Shaping a nanobody against ribosomal RNA small subunit methyltransferase G

The site on this methyltransferase, from a gammaproteobacterium, poses a problem of mixed chemistry. Leucine-rich helices lie beside a strand and loop where charged side chains, a proline and exposed backbone sit close together. A binder has to cover the greasy surfaces without stranding the polar groups among them. All structures and binding effects described here were computed rather than measured, and they could be mistaken.

Target sequence: MRARTQEKLLSLGLSHAQCDVLDDYLSLVRRWNEACGLVSRRDVGRLEERHLLDSMSFLSMLDGRPRLLDIGSGGGFPGMVLALGCPEMDVVLVERSQKKARFLQQVVYELGIARVEVVAQDIRSYEPENLFGTVTARAVTNPINAWSLARPFLNRGGRFLLQTSKPISNPLDDSELCETRPGIVGWISAFEPKNPA

Starting nanobody sequence: QVQLVESGGGLVQSGDSLRLSCTASGRTSGLFYMGWYRQAPGKRRELVADINFFGNAYYADSVKGRFTISRDNTKDTVYLQMNSLKPEDTAVYYCNAQTLLPGVKYWGKGTQVTVSS

Folding the sequences together gives this model.
Amino acid sequence: MRARTQEKLLSLGLSHAQCDVLDDYLSLVRRWNEACGLVSRRDVGRLEERHLLDSMSFLSMLDGRPRLLDIGSGGGFPGMVLALGCPEMDVVLVERSQKKARFLQQVVYELGIARVEVVAQDIRSYEPENLFGTVTARAVTNPINAWSLARPFLNRGGRFLLQTSKPISNPLDDSELCETRPGIVGWISAFEPKNPA
Amino acid sequence: QVQLVESGGGLVQSGDSLRLSCTASGRTSGLFYMGWYRQAPGKRRELVADINFFGNAYYADSVKGRFTISRDNTKDTVYLQMNSLKPEDTAVYYCNAQTLLPGVKYWGKGTQVTVSS
Repeated sequence: MRARTQEKLLSLGLSHAQCDVLDDYLSLVRRWNEACGLVSRRDVGRLEERHLLDSMSFLSMLDGRPRLLDIGSGGGFPGMVLALGCPEMDVVLVERSQKKARFLQQVVYELGIARVEVVAQDIRSYEPENLFGTVTARAVTNPINAWSLARPFLNRGGRFLLQTSKPISNPLDDSELCETRPGIVGWISAFEPKNPA
Repeated sequence: QVQLVESGGGLVQSGDSLRLSCTASGRTSGLFYMGWYRQAPGKRRELVADINFFGNAYYADSVKGRFTISRDNTKDTVYLQMNSLKPEDTAVYYCNAQTLLPGVKYWGKGTQVTVSS
């Protein structure tokens, strides 16, 4: 990890231990990327600026919620970064690609991450026992489709977090836009269902 | 743990400018967002502008092009330059800061801005 990135993370309240584990995670992404296609070849040299720091913007919107679902986790952005930033939070990473899910499982094993579950399934087949306070679906680029996938998994007062290139007006049926904040590259918006159950 | 102190409010005429500042003190590490909300009598508090640690800013549609937010991370201070003020900008302006982890929000006591026609 570059010294200037570590300095920024420490200034934002991460511990040295958290910076070390994030660095180990990025090292695993770099090693496995040729085999698994976790990020583009251009992005593998820019993991800190493009993926790590951008994922960090989601942390401020978790608001103490104890359970997070990341749909289509891929290489673990943002779900793994959020788990490493909030070790007390339970995180489920749902990823249908067997190669990518195996990579995520290896990260959990090598880094000793206690509160992360990797589910190697299509999200449409996933049936959790408990709903979630937070859902992310960064890999699902169409906001309406992402909301459709996320909505069934939200508990009362739960939030769907969406990243976009521009600020959006709320295009999501039966949702309330709770906040829109600037991220590193774009915008992070939080939506709650109007009719959760 | 974090105290926010606003300054720069006052009474001005329509078309005038004001510059608000807000300084954070205490345990100020981890302040990811700093910004400004406002509340007019009988209305809900609304976000005016905010800015993250990296300098990326958001503006409400009602203030775009007239207001500019900026931030000095070495001083833990956020500024709001308010140009071309209108009577509808009259409100109490509250400084807000939010940590990255665990996302705790802090509020200032507010500073009154009054714009007469």

Numbering runs sequentially along each chain and follows no antibody scheme. A script chose the changes, applying each pair to the current lead, which at first was the starting nanobody.

The first step made Y33F in CDR1 and P102G in CDR3, which in the model rendered the binder much stickier. Binder Y33 had rested on target R181 and P182 and hydrogen-bonded to the P182 backbone. F33 gave up that bond but also reached target S60, suggesting that a plain ring suited this spot. Position 102 only grazed the target either way, though a flexible glycine may have helped neighboring L101 reach target G13. Both changes were kept, despite a lost salt bridge between binder K105 and target E179.

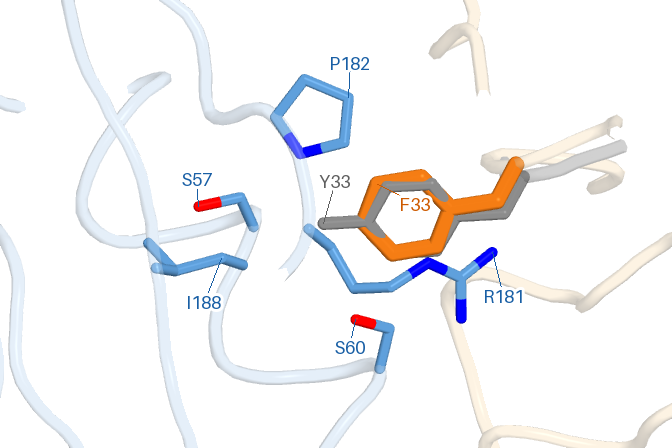
Y33F beside target S60, R181 and P182, with the old side chain gray, the new one orange and target residues blue. Here and below, any dashes link polar atoms that lie close in one sampled model; the text goes by what most predictions agree on, which may be fewer bonds.

Introducing A57T and Y58I in CDR2 was predicted to raise binding. Binder Y58 had lain against target P167, P182 and W187. The branched I58 left P167 but added T180 and R181, perhaps fitting the strand more closely. Binder position 57 stayed peripheral, and the K105 salt bridge returned. This variant became the current lead.

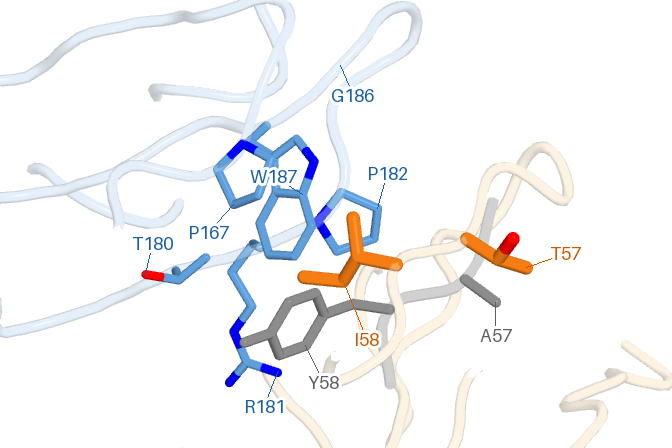
Y58I and A57T near target T180, R181, P182 and W187.

Relative to that lead, F54I and N56I in CDR2 made the modelled interaction much weaker. Binder F54 had spanned target K8, L12, L53 and I184, whereas I54 missed both leucines. Binder I56 could not form the hydrogen bond that N56 had made to the target I184 backbone. Nonpolar character alone apparently replaced neither a ring's reach nor an amide's bond, and the pair was dropped.

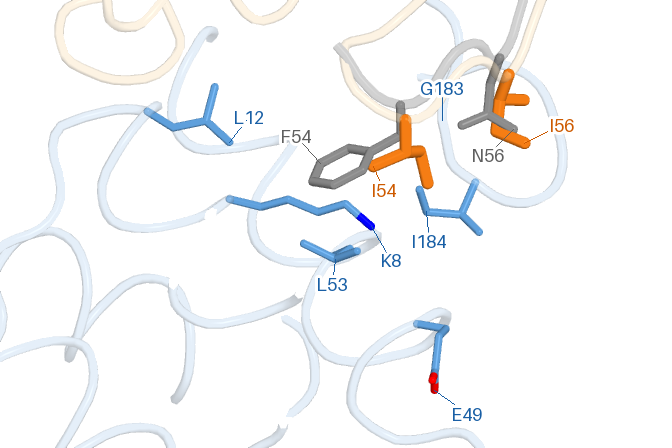
F54I and N56I with target K8, L12, L53 and I184.

D50Y in CDR2 with G102K in CDR3 was computed to be strongly unfavorable for binding. The variant had no reliable pose, so its contacts could not be read. Binder D50 had formed a salt bridge with target R181, and replacing that charge with a bulky ring was a plausible cause, though the lysine may have contributed. Neither change was retained.

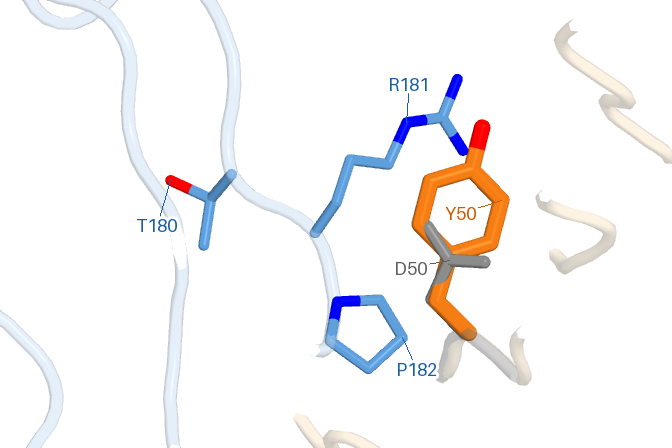
D50Y laid onto the earlier design's pose, near target T180, R181 and P182.

Benchmarked against the current lead, the variant with G30N in CDR1 and L100S in CDR3 ranked far lower for predicted binding. Binder L100 had nestled against target L12, M56 and L59. The small, polar S100 hydrogen-bonded to the L12 backbone but left M56 and L59, probably a poor trade on so greasy a patch. Binder N30 touched L12 but lost the glycine's backbone bond to target S11. The lead stood.

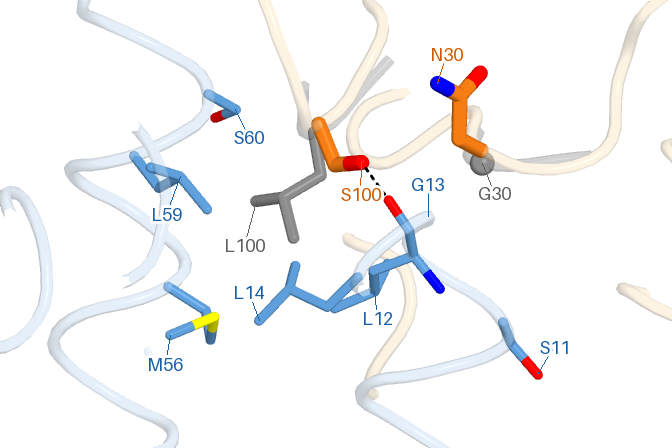
L100S and G30N beside target S11, L12, M56 and L59.

With N52K and F54Y in CDR2, the complex was expected to be far less stable. No trustworthy pose emerged. Binder N52 had hydrogen-bonded to the backbone of target P182 and G183, an arrangement a long lysine would struggle to copy, while Y54 would bring a hydroxyl toward the target's leucines. Either could have been responsible, and both were discarded.

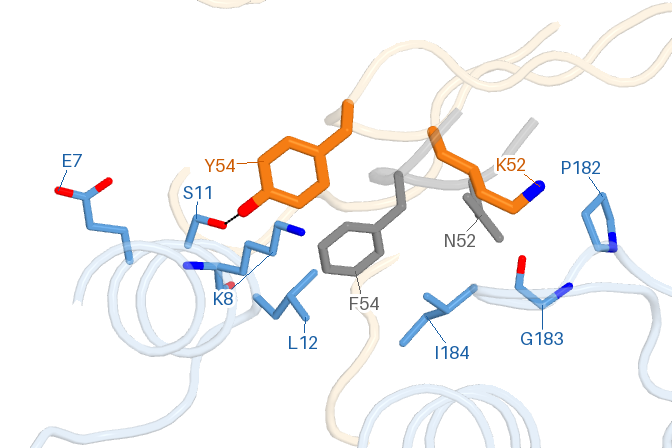
F54Y and N52K near target K8, L12, P182 and G183.

The next step, F33Y with I58Y, left the modelled binder less sticky. Binder Y33 regained its bond to the target P182 backbone but lost S60, and Y58 let go of target T180 and R181. The K105 salt bridge also disappeared. The restored bond evidently did not offset these losses, so F33 and I58 stayed.

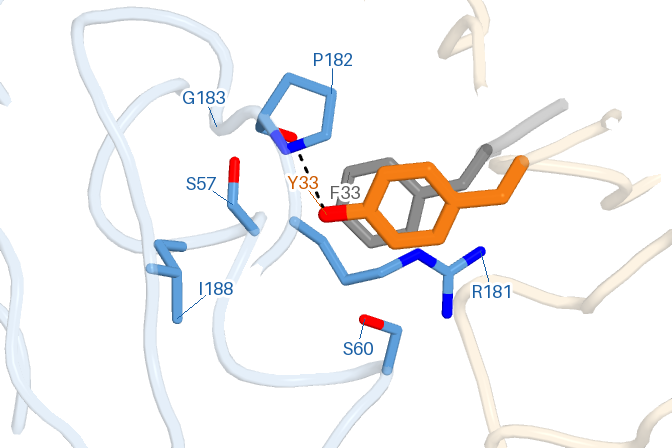
F33Y among target S60, R181 and P182.

Introducing F32Y in CDR1 and N56E in CDR2 lowered predicted binding. Binder Y32 kept the phenylalanine's contacts with target L12 and S57 and added a hydrogen bond to S57. Binder E56 still touched target G183 and I184 but lost the backbone bond, possibly because a carboxylate cannot donate hydrogen as an amide does. The pair was set aside.

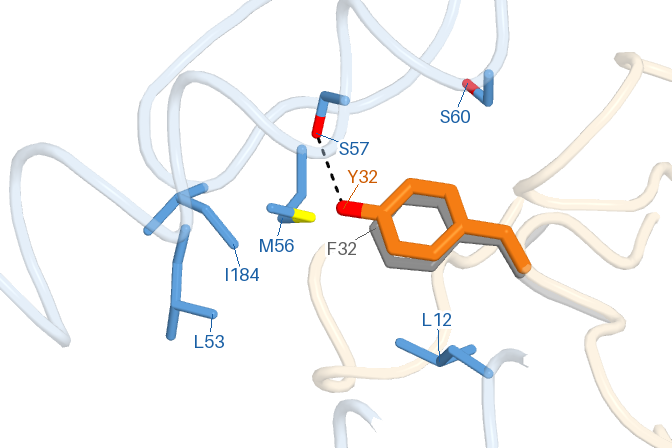
F32Y next to target L12, M56 and S57.

Compared with the current lead, F33Y and the CDR2 change F53Y made the computed interaction much weaker. Binder Y53 held the contacts of F53 with target K8 and L12 and added S11, while Y33 again bonded to the target P182 backbone. Binder I58 lost target R181 and the K105 salt bridge broke, but the contacts did not fully explain so large a drop. Neither tyrosine was adopted.

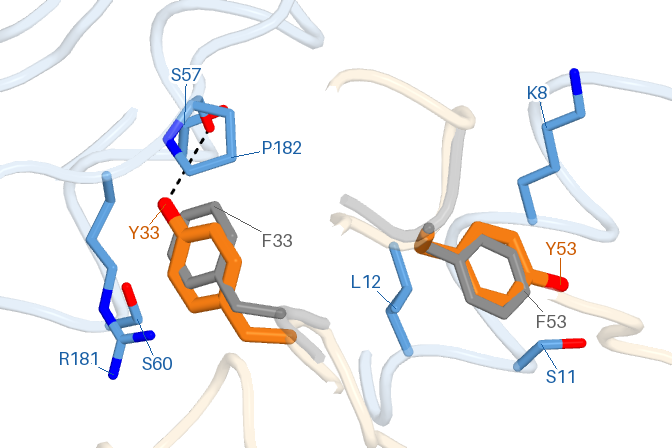
F33Y and F53Y with target K8, S11, L12, R181 and P182.

F32Y with F53L was predicted to be strongly unfavorable. Both original binder rings had leaned on target L12, and the variant could not be placed with confidence. The smaller leucine may have covered that helix poorly, although no contacts were available to show it. The lead was unchanged.

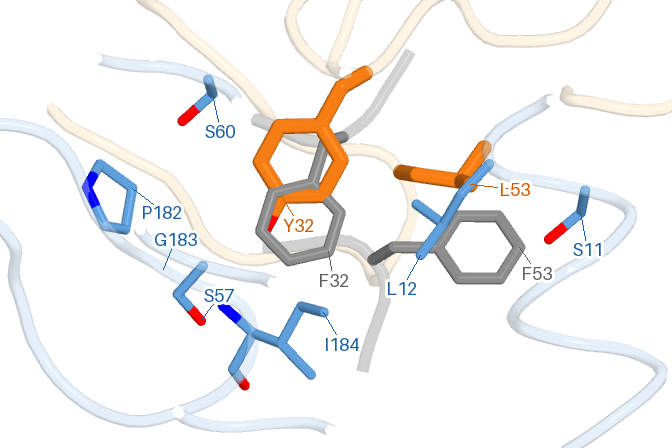
F32Y and F53L near target S11, L12 and S57.

Measured against the lead in the model, the variant with I58Y and the CDR3 change L101F ranked lower for binding. Binder F101 kept the leucine's contacts with target G13, L14 and L59 and added L12. Binder Y58 touched target P167 but again left T180 and R181, a recurring loss that made it the likelier cause. Both changes were rejected.

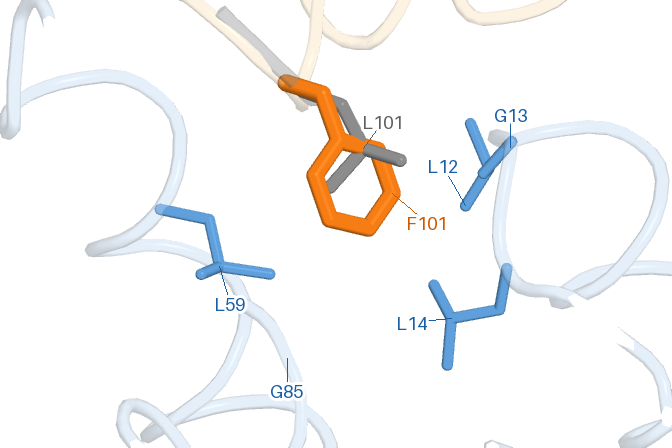
L101F against target L12, G13, L14 and L59.

Once the binder acquired F32Y and the CDR3 change Q98V, the complex was expected to be more stable. Binder Q98 had hydrogen-bonded to target E179, R181 and the S60 backbone, whereas V98 made only glancing contact. Yet binder Y32 now extended beyond target L12 and S57 to M56 and S60, bonding to both the side chain and backbone of S57. Binder F33 reached target M61, and framework Y37 bonded to target R181. Since F32Y had appeared in two less favored pairs, its value probably depended on its partner, with the smaller valine perhaps letting CDR1 settle closer. This variant became the current lead.

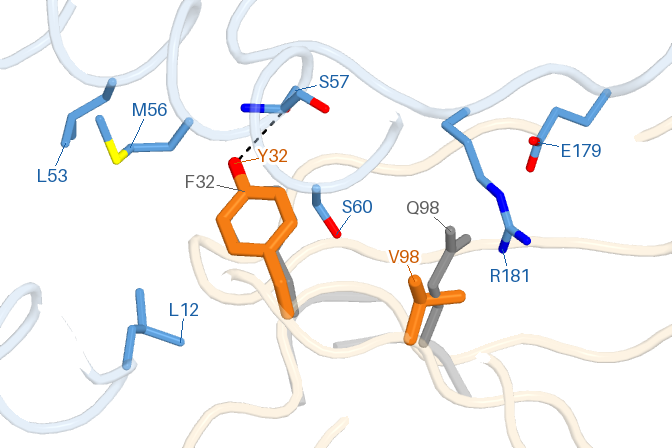
F32Y and Q98V with target M56, S57, S60, E179 and R181.

F33L with Y59F, at the end of CDR2, rendered the binder less sticky in the prediction. Binder F33 had bridged target S57, S60, M61, R181 and P182, but L33 kept only R181, and binder D50, N52 and N56 each lost contact with parts of the nearby loop. Binder position 59 had hardly been involved, so the missing ring seemed the main cost. The pair was not kept.

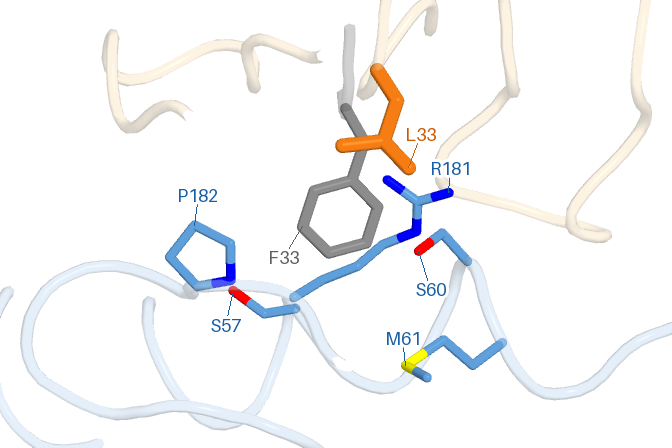
F33L amid target S57, S60, M61, R181 and P182.

Introducing F33Y and F53P was computed to lower binding. Binder P53 merely brushed target K8 and L12, which the phenylalanine had covered. Binder Y33 bonded to the target P182 backbone but lost S57 and M61, while Y32 slipped off target M56 and S60. The fit along the helices appeared to loosen, and the lead stayed.

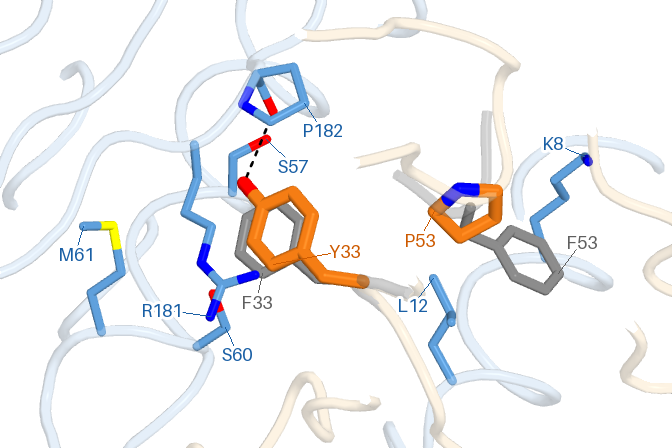
F33Y and F53P near target K8, L12, S57, M61 and P182.

Relative to the current lead, Y32F and F33Y made the predicted interaction weaker. This moved a hydroxyl from one binder ring to the next. F32 lost both bonds to target S57 and its contacts with M56 and S60, while Y33 traded target S57 and M61 for the P182 backbone bond. The hydroxyl seemed better placed at position 32, where it remained.

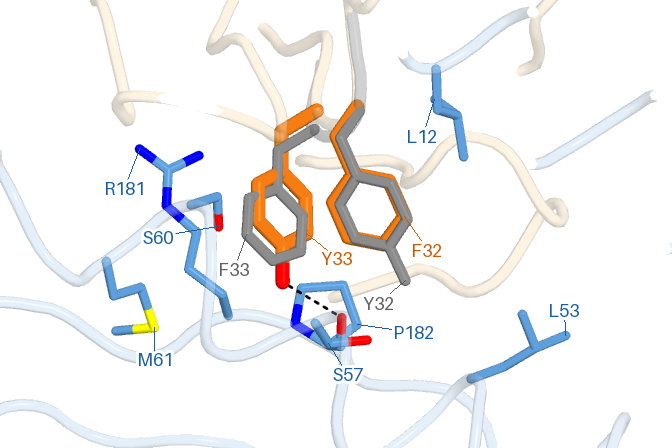
F33Y and Y32F beside target L12, S57, S60 and P182.

F33Y with K105E in CDR3 was modelled as unfavorable for binding. Binder K105 had paired with target E179 while sitting near the like charges of R159 and R181, and E105 paired with R181 instead. Binder Y33 bonded to the target S57 backbone but lost M61, and Y32 again withdrew from target M56 and S60. Since one salt bridge replaced another, the poorer CDR1 fit may have mattered more. Neither change was carried forward.

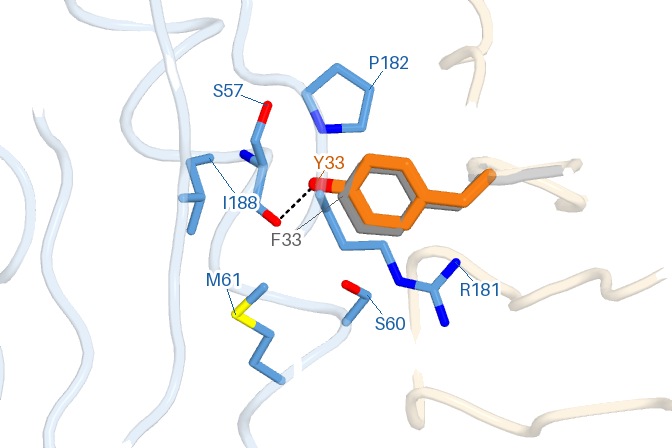
F33Y with target S57, S60, M61, R181 and P182.

The best design overall carried F32Y, Y33F, A57T, Y58I, Q98V and P102G. It was predicted to bind far better than the start, with a confidently modelled interface.

Final nanobody sequence: QVQLVESGGGLVQSGDSLRLSCTASGRTSGLYFMGWYRQAPGKRRELVADINFFGNTIYADSVKGRFTISRDNTKDTVYLQMNSLKPEDTAVYYCNAVTLLGGVKYWGKGTQVTVSS

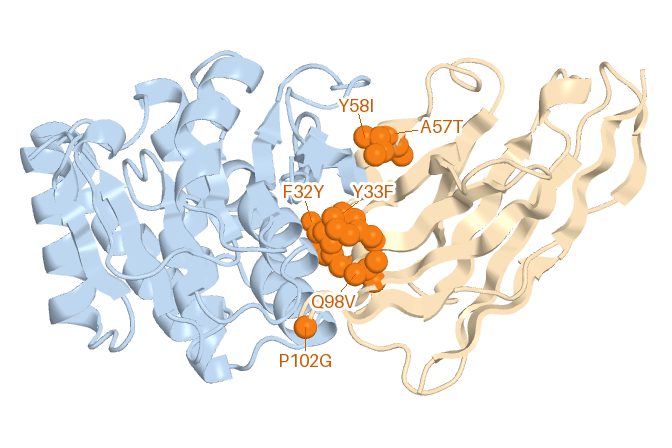
The whole final complex, with the target pale blue, the binder pale orange and side chains that differ from the start as orange spheres.

Because changes always came in pairs, the preferences of single positions remain inferences. On the target's helical face, the predictions favor phenylalanines at binder positions 53 and 54, leucines at 100 and 101, and G30 for its backbone bond to target S11. In the middle they favor binder Y32, paired with a small V98, bonding to target S57, and a hydroxyl-free F33 bridging helix and strand. Along the target's strand and loop, they favor binder D50 opposite R181, the amides of N52 and N56 against exposed backbone, and a branched I58 over T180 to W187.

The predictions argue against shrinking the nonpolar anchors, giving up the binder's D50 salt bridge or those amide bonds, and placing tyrosine at 33 or 58. An added hydrogen bond generally did not make up for lost nonpolar contact.